# Reading the interface between a minibinder and a bacterial cupin

The target is a bacterial cupin type-2 domain-containing protein.

Target sequence: MKELTVKNYKTVEGQKFSQGGNEFTVKPIVAQEDVTQCRVNFVEVEPGNFAYGYHYHETDEEVFYIISGTGIVRTINGDVTVKAGDAITFPAGPEGAHVMRNGSDTEKLVYLDFDTNNVPEIVHFPDTNQVMAYGKFSNGIYDKK

Starting binder: MTPEERAEMQRTKNKVILLFESTRGVSPEQYQELVDLGYITEELASGKEAIDADKMPDDVVDGIAKFFGLSN

The predicted pose of the binder on its target:
């Protein structure tokens, strides 16, 4: 039986990702091996940087809740500004495509990133014309043709 | 290395980075296998070391890509 856990974004450990001067940190609330129906992370984005890339899910739905700072979410209908206390949802399908960017030059952006955890799943990356597949028995990244 | 070969290496690197950024793209068993093969450190696998795409050597990228079947 798994224990109930409490995580605080100020103290929980996370994984930092760096590429080309861009930097963000992912802090799992539910460890990968414990995930069943939901993936939940704190995400911290350095000033002027962005987290992950522009993507959408075929099946999974996402919710962001802004804990502190200011975010600019790129969507298919243009940019949406979000601030502490705001929640924004992303449906499955191309209409839910998004990427989060920190809209401040000086303050860290901190948000909760909630995803449903469907398997199998396909994630699309329209900017690079790639897909990531999550199967029951294997995962992969492929260029779309 | 030709410009075409450099571009292909960068595409391969981007796929490798996407797998590590994905919270379900690399299993705990795969992290350990990559450590055992010498492609990543225990510190990286445990999250104590940042995943820094700019510091990943080409031969490590090729090894990881081969491990996941991404090259070709």

Every structure and change in binding described here is computed, not measured.

## The first helix and the contact loops

Design 1. With the starting binder as the baseline, what do S22V, G47T and I51E do? Binder S22 hydrogen-bonds to target Y134, G47 grazes the target, and I51 rests against target Q15 and F17.

Result: Computed binding goes down sharply, and no reliable pose emerges. Losing a hydroxyl and putting a charge beside a phenyl ring may both hurt.

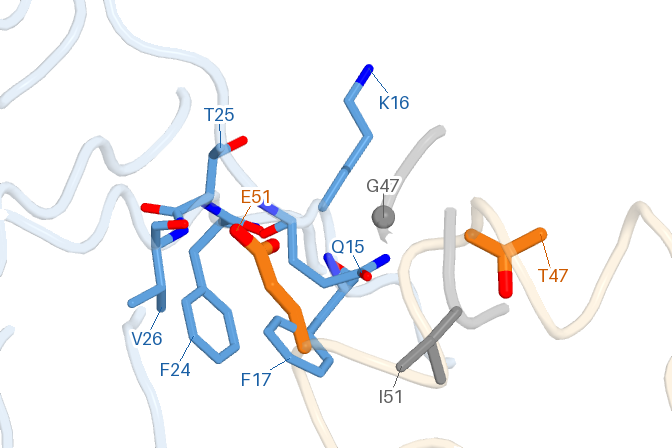
I51E and G47T overlaid on the baseline pose near target Q15 and F17, with old side chains gray, new ones orange and target residues blue. Dashes in these pictures mark polar contacts in a single prediction; some don't hold up in repeat predictions, and the text doesn't count them.

Design 2. What about L19P and T23S? Binder L19, in the first helix, touches target I141, while T23 only brushes the target.

Result: There is a large drop in computed binding, with the pose unresolved. Proline lacks an amide hydrogen and probably disrupts the helix.

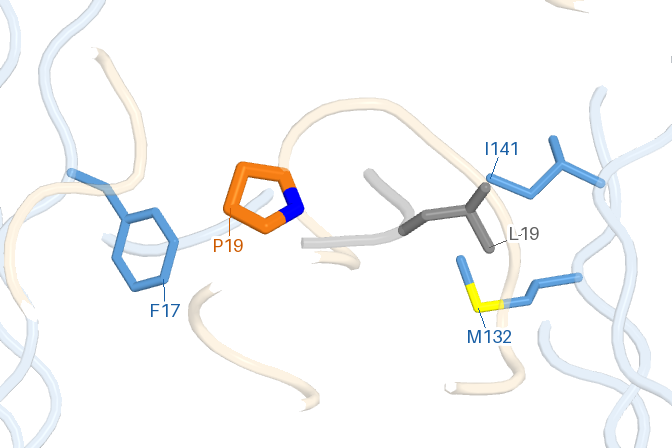
L19P overlaid on the baseline pose near target M132 and I141.

Design 3. How do K15H and E21R fare? Binder K15 forms a salt bridge with target D143, and E21 lies against target F17, F24 and Y52.

Result: Computed binding goes down. The new contacts are uncertain, but a mostly neutral histidine would weaken the salt bridge, and arginine may crowd the aromatic rings.

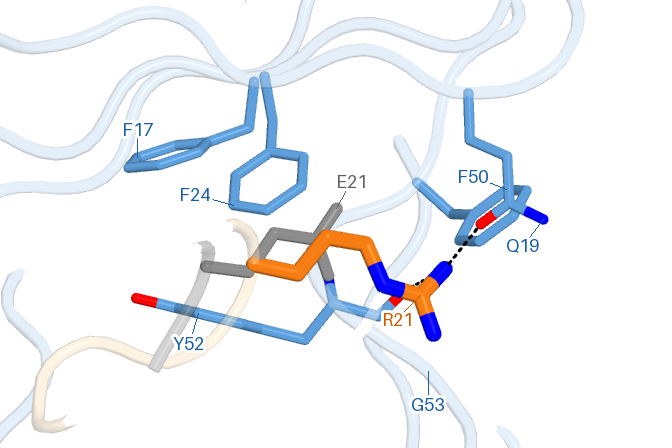
E21R beside target F17, F24 and Y52.

Design 4. What follows from G25V, A53Y and D54H? Binder G25 skims target N139, A53 shares a backbone hydrogen bond with target S18, and D54 bonds to the backbone of target G20.

Result: The combination lowers computed binding and gives no dependable pose. Two adjacent rings may fit this target loop poorly.

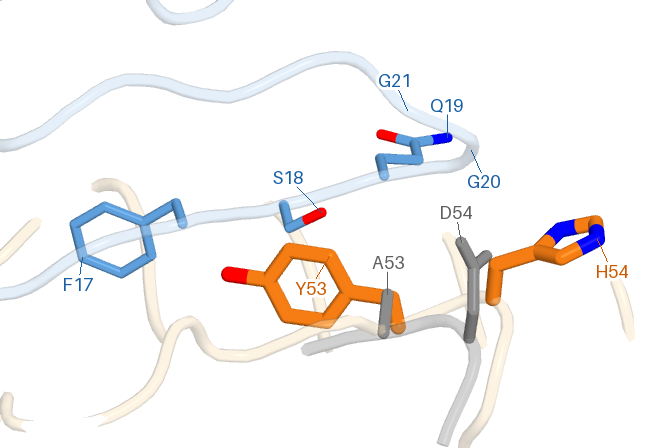
D54H and A53Y near target S18, Q19 and G20.

Design 5. What if L18M, E21N and R24V come together? Binder L18 touches target F125 and I141, and E21 meets the aromatic patch. Binder R24 forms a salt bridge with target D60 and hydrogen-bonds to target N117 and N118.

Result: Computed binding falls. The pose is unclear, but valine cannot make arginine's polar side-chain contacts, a likely cost.

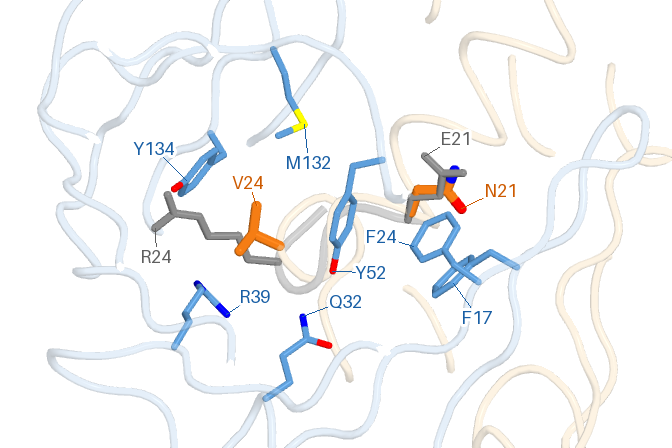
R24V and E21N with target F17, F24, R39 and Y134.

Design 6. Do S27G and E49L matter? Binder S27 hardly reaches target Q32, and E49 bonds to target Q15 through its own backbone.

Result: Computed binding goes down steeply, without a trustworthy pose. The old contacts do not explain so large an effect.

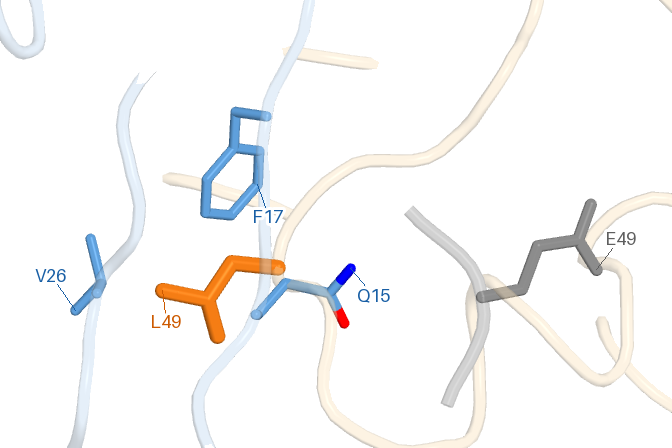
E49L overlaid on the baseline pose near target Q15 and F17.

Design 7. How does the target take the rings of L19F and R24Y? Binder L19 contacts target I141, and R24 pairs with target D60.

Result: Computed binding ends up far lower, with no settled pose. Tyrosine cannot keep the salt bridge, which may contribute.

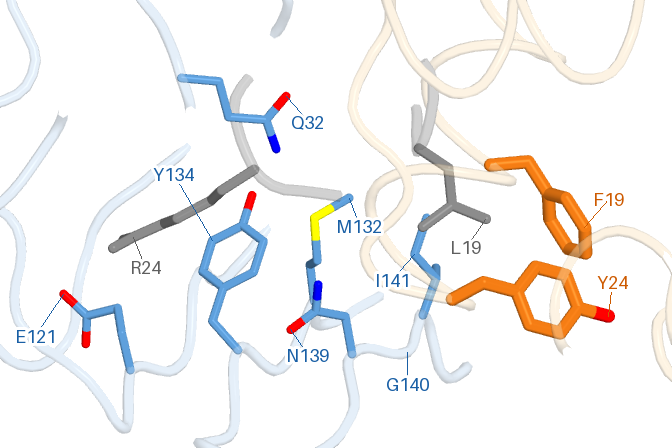
R24Y and L19F overlaid on the baseline pose near target Y134 and I141.

## Along target K16 to G20

Design 8. What happens with A50W, D52K and A53S? Binder A50 sits against target K16, while D52 and A53 both meet target S18.

Result: A steep fall in computed binding follows. No pose is reliable, though bulky tryptophan could disturb the neighboring backbone pairing.

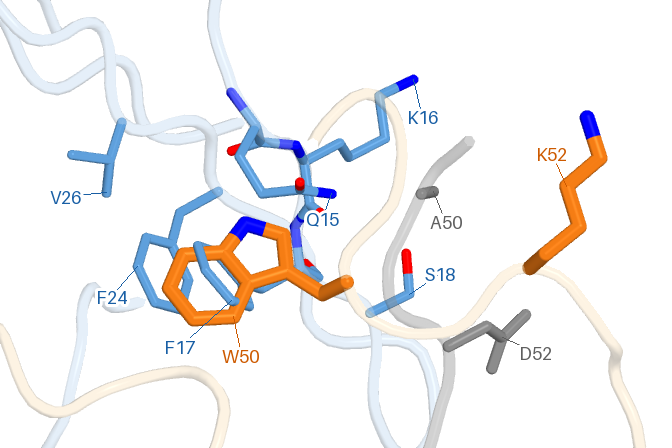
A50W and D52K overlaid on the baseline pose near target K16 and S18.

Design 9. Where do N14G, L44F and A50L lead? Binder N14 hydrogen-bonds to target Q19, L44 grazes target Q15, and A50 touches target K16.

Result: They bring computed binding down and leave the pose in doubt. Glycine removes a hydrogen-bonding side chain and may loosen the helix.

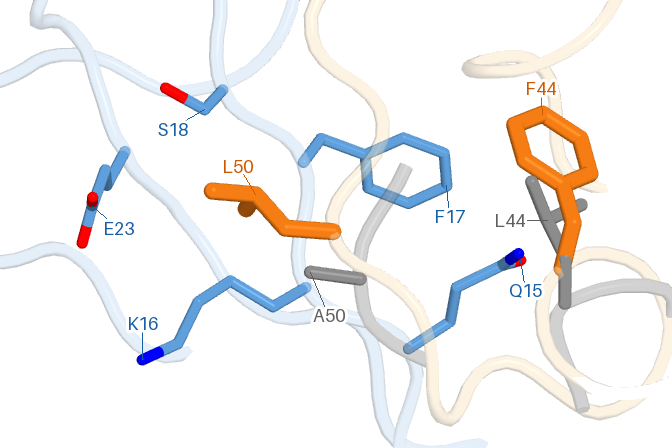
A50L and L44F near target Q15 and K16.

Design 10. What comes of L18F, A50V and D54N? Binder L18 lies against target F125 and I141, A50 against target K16, and D54 against target Q19.

Result: Computed binding drops a long way, with no clear placement. Extra bulk at 18 or branching at 50 might be responsible, but neither is tested alone.

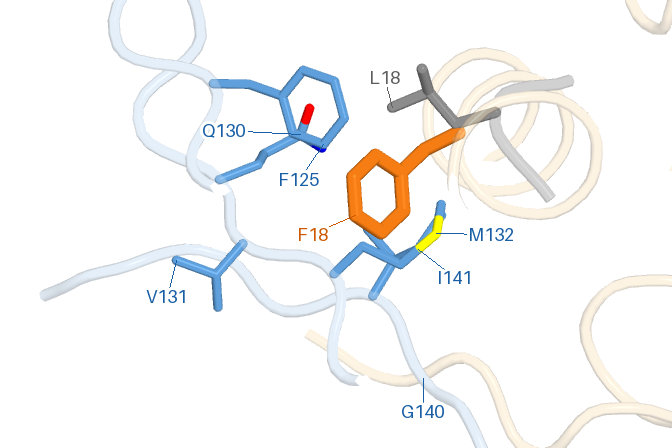
L18F overlaid on the baseline pose near target F125, M132 and I141.

## Around target F125, M132 and I141

Design 11. How do K15H, G25Y and A50Y combine? Binder K15 contacts target I141 and D143, G25 skims target Y134 and N139, and A50 meets target K16.

Result: Computed binding goes far down. With the pose uncertain, a weakened salt bridge and crowding at 50 are only plausible causes.

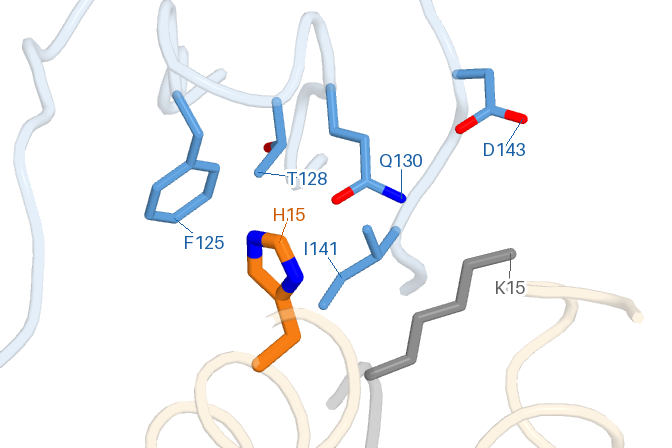
K15H near target F125, I141 and D143.

Design 12. What is the effect of N14Y, L18Q and D54P? Binder N14 and D54 both contact target Q19, and L18 covers target F125 and I141.

Result: Computed binding declines, and the binder's position is unresolved. Polar glutamine probably suits the hydrophobic patch less well, and proline may bend the loop.

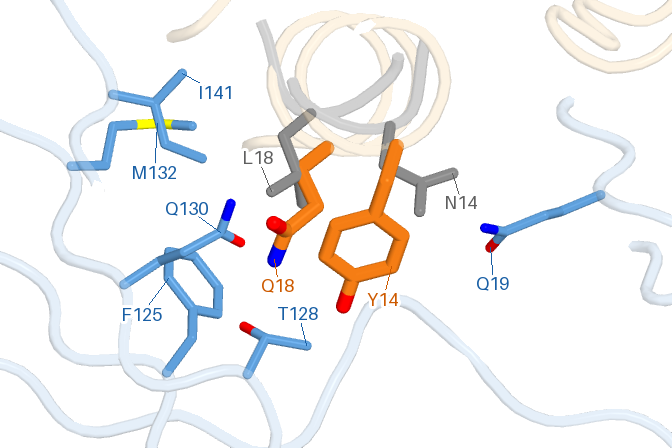
L18Q and N14Y near target Q19, F125 and I141.

Design 13. What do K15L, T23F and L37N bring? Binder K15 pairs with target D143, T23 brushes target R39, and L37 has no lasting target contact.

Result: They send computed binding sharply down, with no dependable pose. Losing lysine's charge may matter, as may a polar residue at 37 in the second helix.

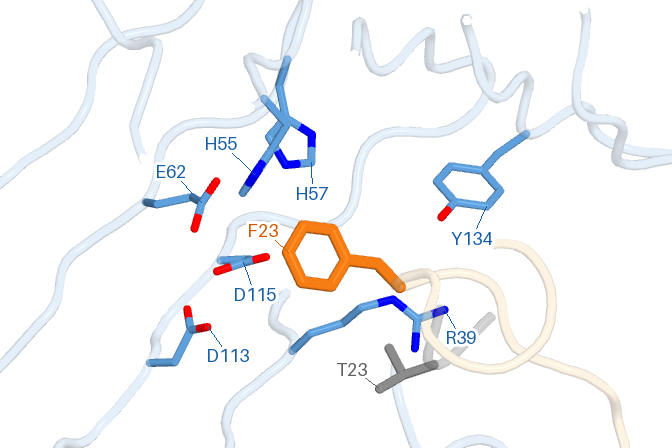
T23F overlaid on the baseline pose near target R39, H55 and Y134.

Design 14. How about L18P, A50S and A53V? Binder L18 meets the hydrophobic patch, A50 touches target K16, and A53 pairs with the backbone of target S18.

Result: Computed binding is lower. New contacts cannot be assigned, but proline likely distorts the helix while giving up leucine's packing.

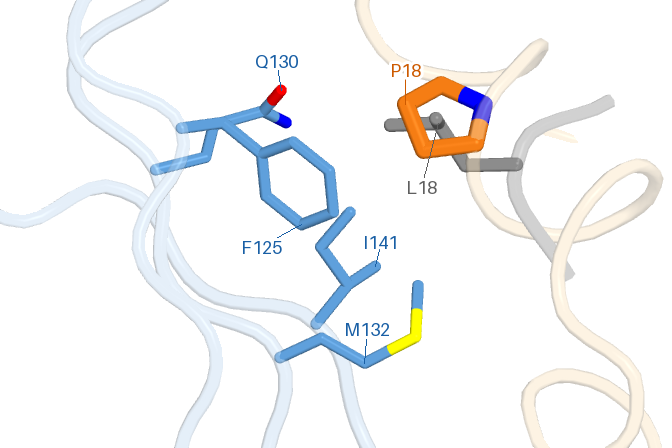
L18P near target F125, M132 and I141.

Design 15. With the starting binder still the baseline, what do L19M, T23Q and G25Y do? Binder L19 touches target I141, while T23 and G25 make only glancing contact.

Result: Computed binding goes up sharply, and all three substitutions enter the baseline. Binder Y25 spreads over target M132, Y134 and N139 to I141, hydrogen-bonding to the backbone there. Binder Q23 reaches target V26, and its backbone bonds to target R39. Binder M19 makes little contact, and S22 loses its bond to target Y134. The fuller loop contact probably helps, though no substitution can be credited alone. G25Y also appears in design 11, so its companions matter.

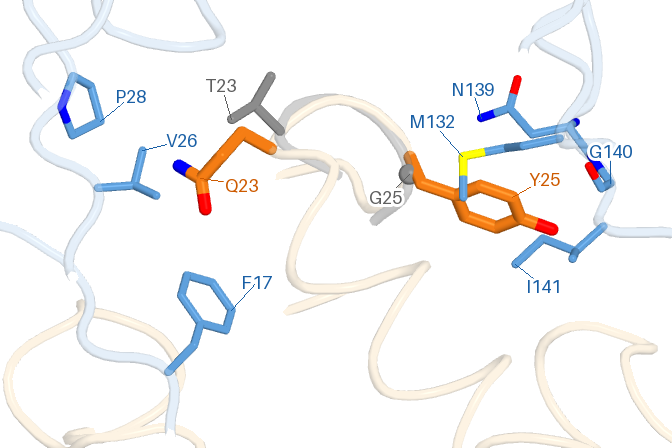
G25Y and T23Q with target V26, M132, N139 and I141.

## The loop after the first helix and the paired backbones

Design 16. What changes with Q23F, L44D and A53V? Binder Q23 contacts target V26 and R39, L44 grazes target Q15, and A53 pairs with target S18.

Result: Computed binding falls far below the baseline. Binder F23 touches target Q15, F17 and V26 but lacks the bond to R39. Binder V53 bonds to target Q19 instead of S18, D44 makes no steady contact, and R24 loses its bond to target N118. The added packing may pull the loops out of position.

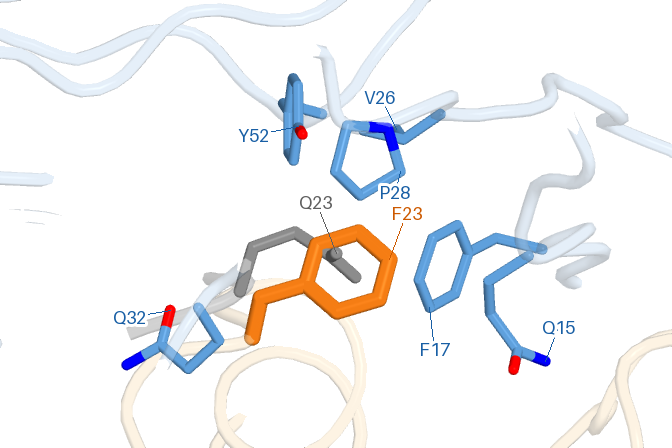
Q23F among target Q15, F17 and V26.

Design 17. How do R24W and I51Y compare? Binder R24 bonds to target D60, N117 and N118, and I51 lies against target Q15 and F17.

Result: The loss in computed binding is large. Binder W24 moves onto target N139 to I141, abandoning the polar network, while Y51 keeps its backbone pairing but loses target Q15. As in designs 5 and 7, the missing salt bridge is a suspect.

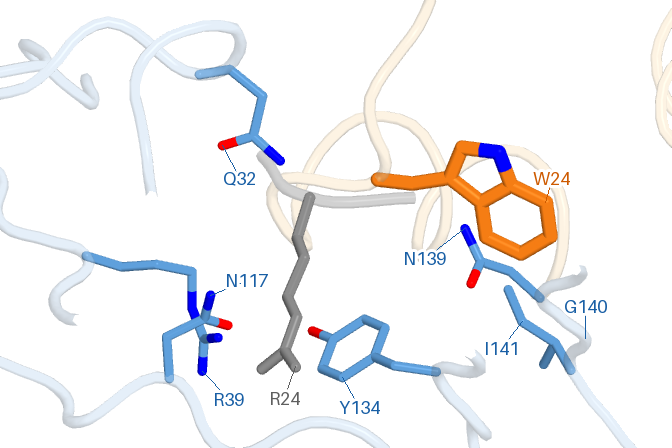
R24W with target R39, N117, N139 and I141.

Design 18. What do I17Q and Y25A do? Binder I17 scarcely reaches target Q19, while Y25 covers target M132, Y134 and N139 to I141.

Result: Computed binding goes up, and both substitutions join the baseline. Binder A25 keeps its backbone bond and packing with target N139, and M19 settles against target I141. Binder Q17 and D52 now touch target Q19, and D54 hydrogen-bonds to it, although A53 lets go of target S18 and Q19, and R24 loses target N117. The ring is evidently dispensable here, perhaps because closer contact around target Q19 outweighs its loss.

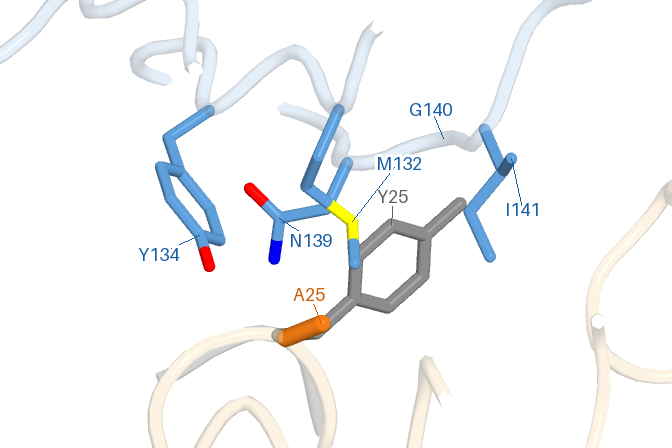
Y25A near target M132, Y134 and N139.

Design 19. What happens with V26H, I51F and D52N? The backbone of binder V26 bonds to target Q32, I51 touches target Q15 and F17, and D52 touches target S18 and Q19.

Result: Computed binding goes down, so the baseline stays. Binder H26 keeps its backbone bond and N52 gains a bond to target S18, but F51 loses target Q15. Binder Q23 trades target F17, V26 and R39 for Q32 and N41. The lost packing may outweigh the new bonds.

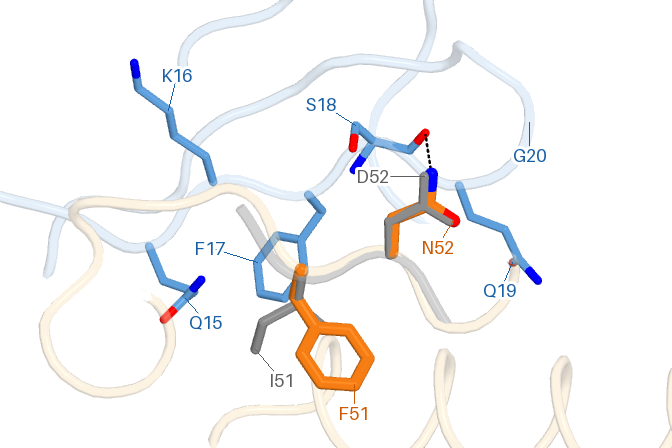
I51F and D52N along target Q15, F17, S18 and Q19.

## The whole interface

Design 18 ranks highest in the series, with computed binding far above the start and a confidently predicted interface. It carries I17Q, L19M, T23Q and G25A.

Its sequence: MTPEERAEMQRTKNKVQLMFESQRAVSPEQYQELVDLGYITEELASGKEAIDADKMPDDVVDGIAKFFGLSN

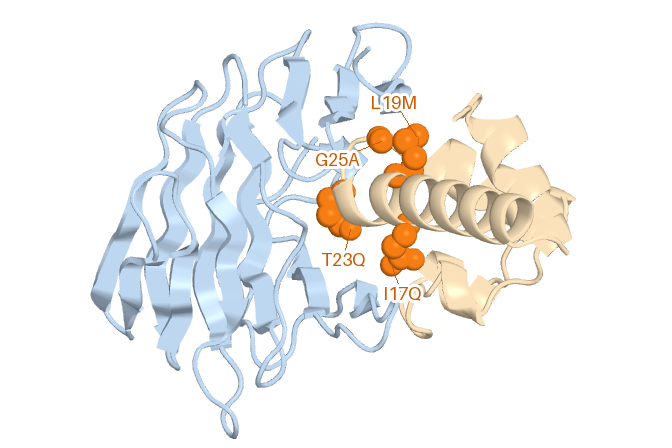
The final complex, with the target pale blue, the binder pale orange and side chains that differ from the start as orange spheres.

Because substitutions always come in groups, preferences at single positions are inferences. On the binder's first helix, the predictions favor lysine at 15 for target D143, and leucine at 18 with methionine at 19 for the hydrophobic patch of target F125, M132 and I141. Amide side chains at 14 and 17 suit target Q19, and E21 lies against target F17 and F24.

In the following loop, they favor glutamine at 23, arginine at 24 for target D60, and a backbone bond from 25 to target N139, for which alanine suffices. Along target Q15 to G20, they favor a small residue at 50, isoleucine at 51 with its backbone paired to the target, and aspartates at 52 and 54.

The predictions disfavor designs that put proline in the first helix, remove the positive charge at 15 or 24, or place aromatic rings at 23, 24, 50 or 51.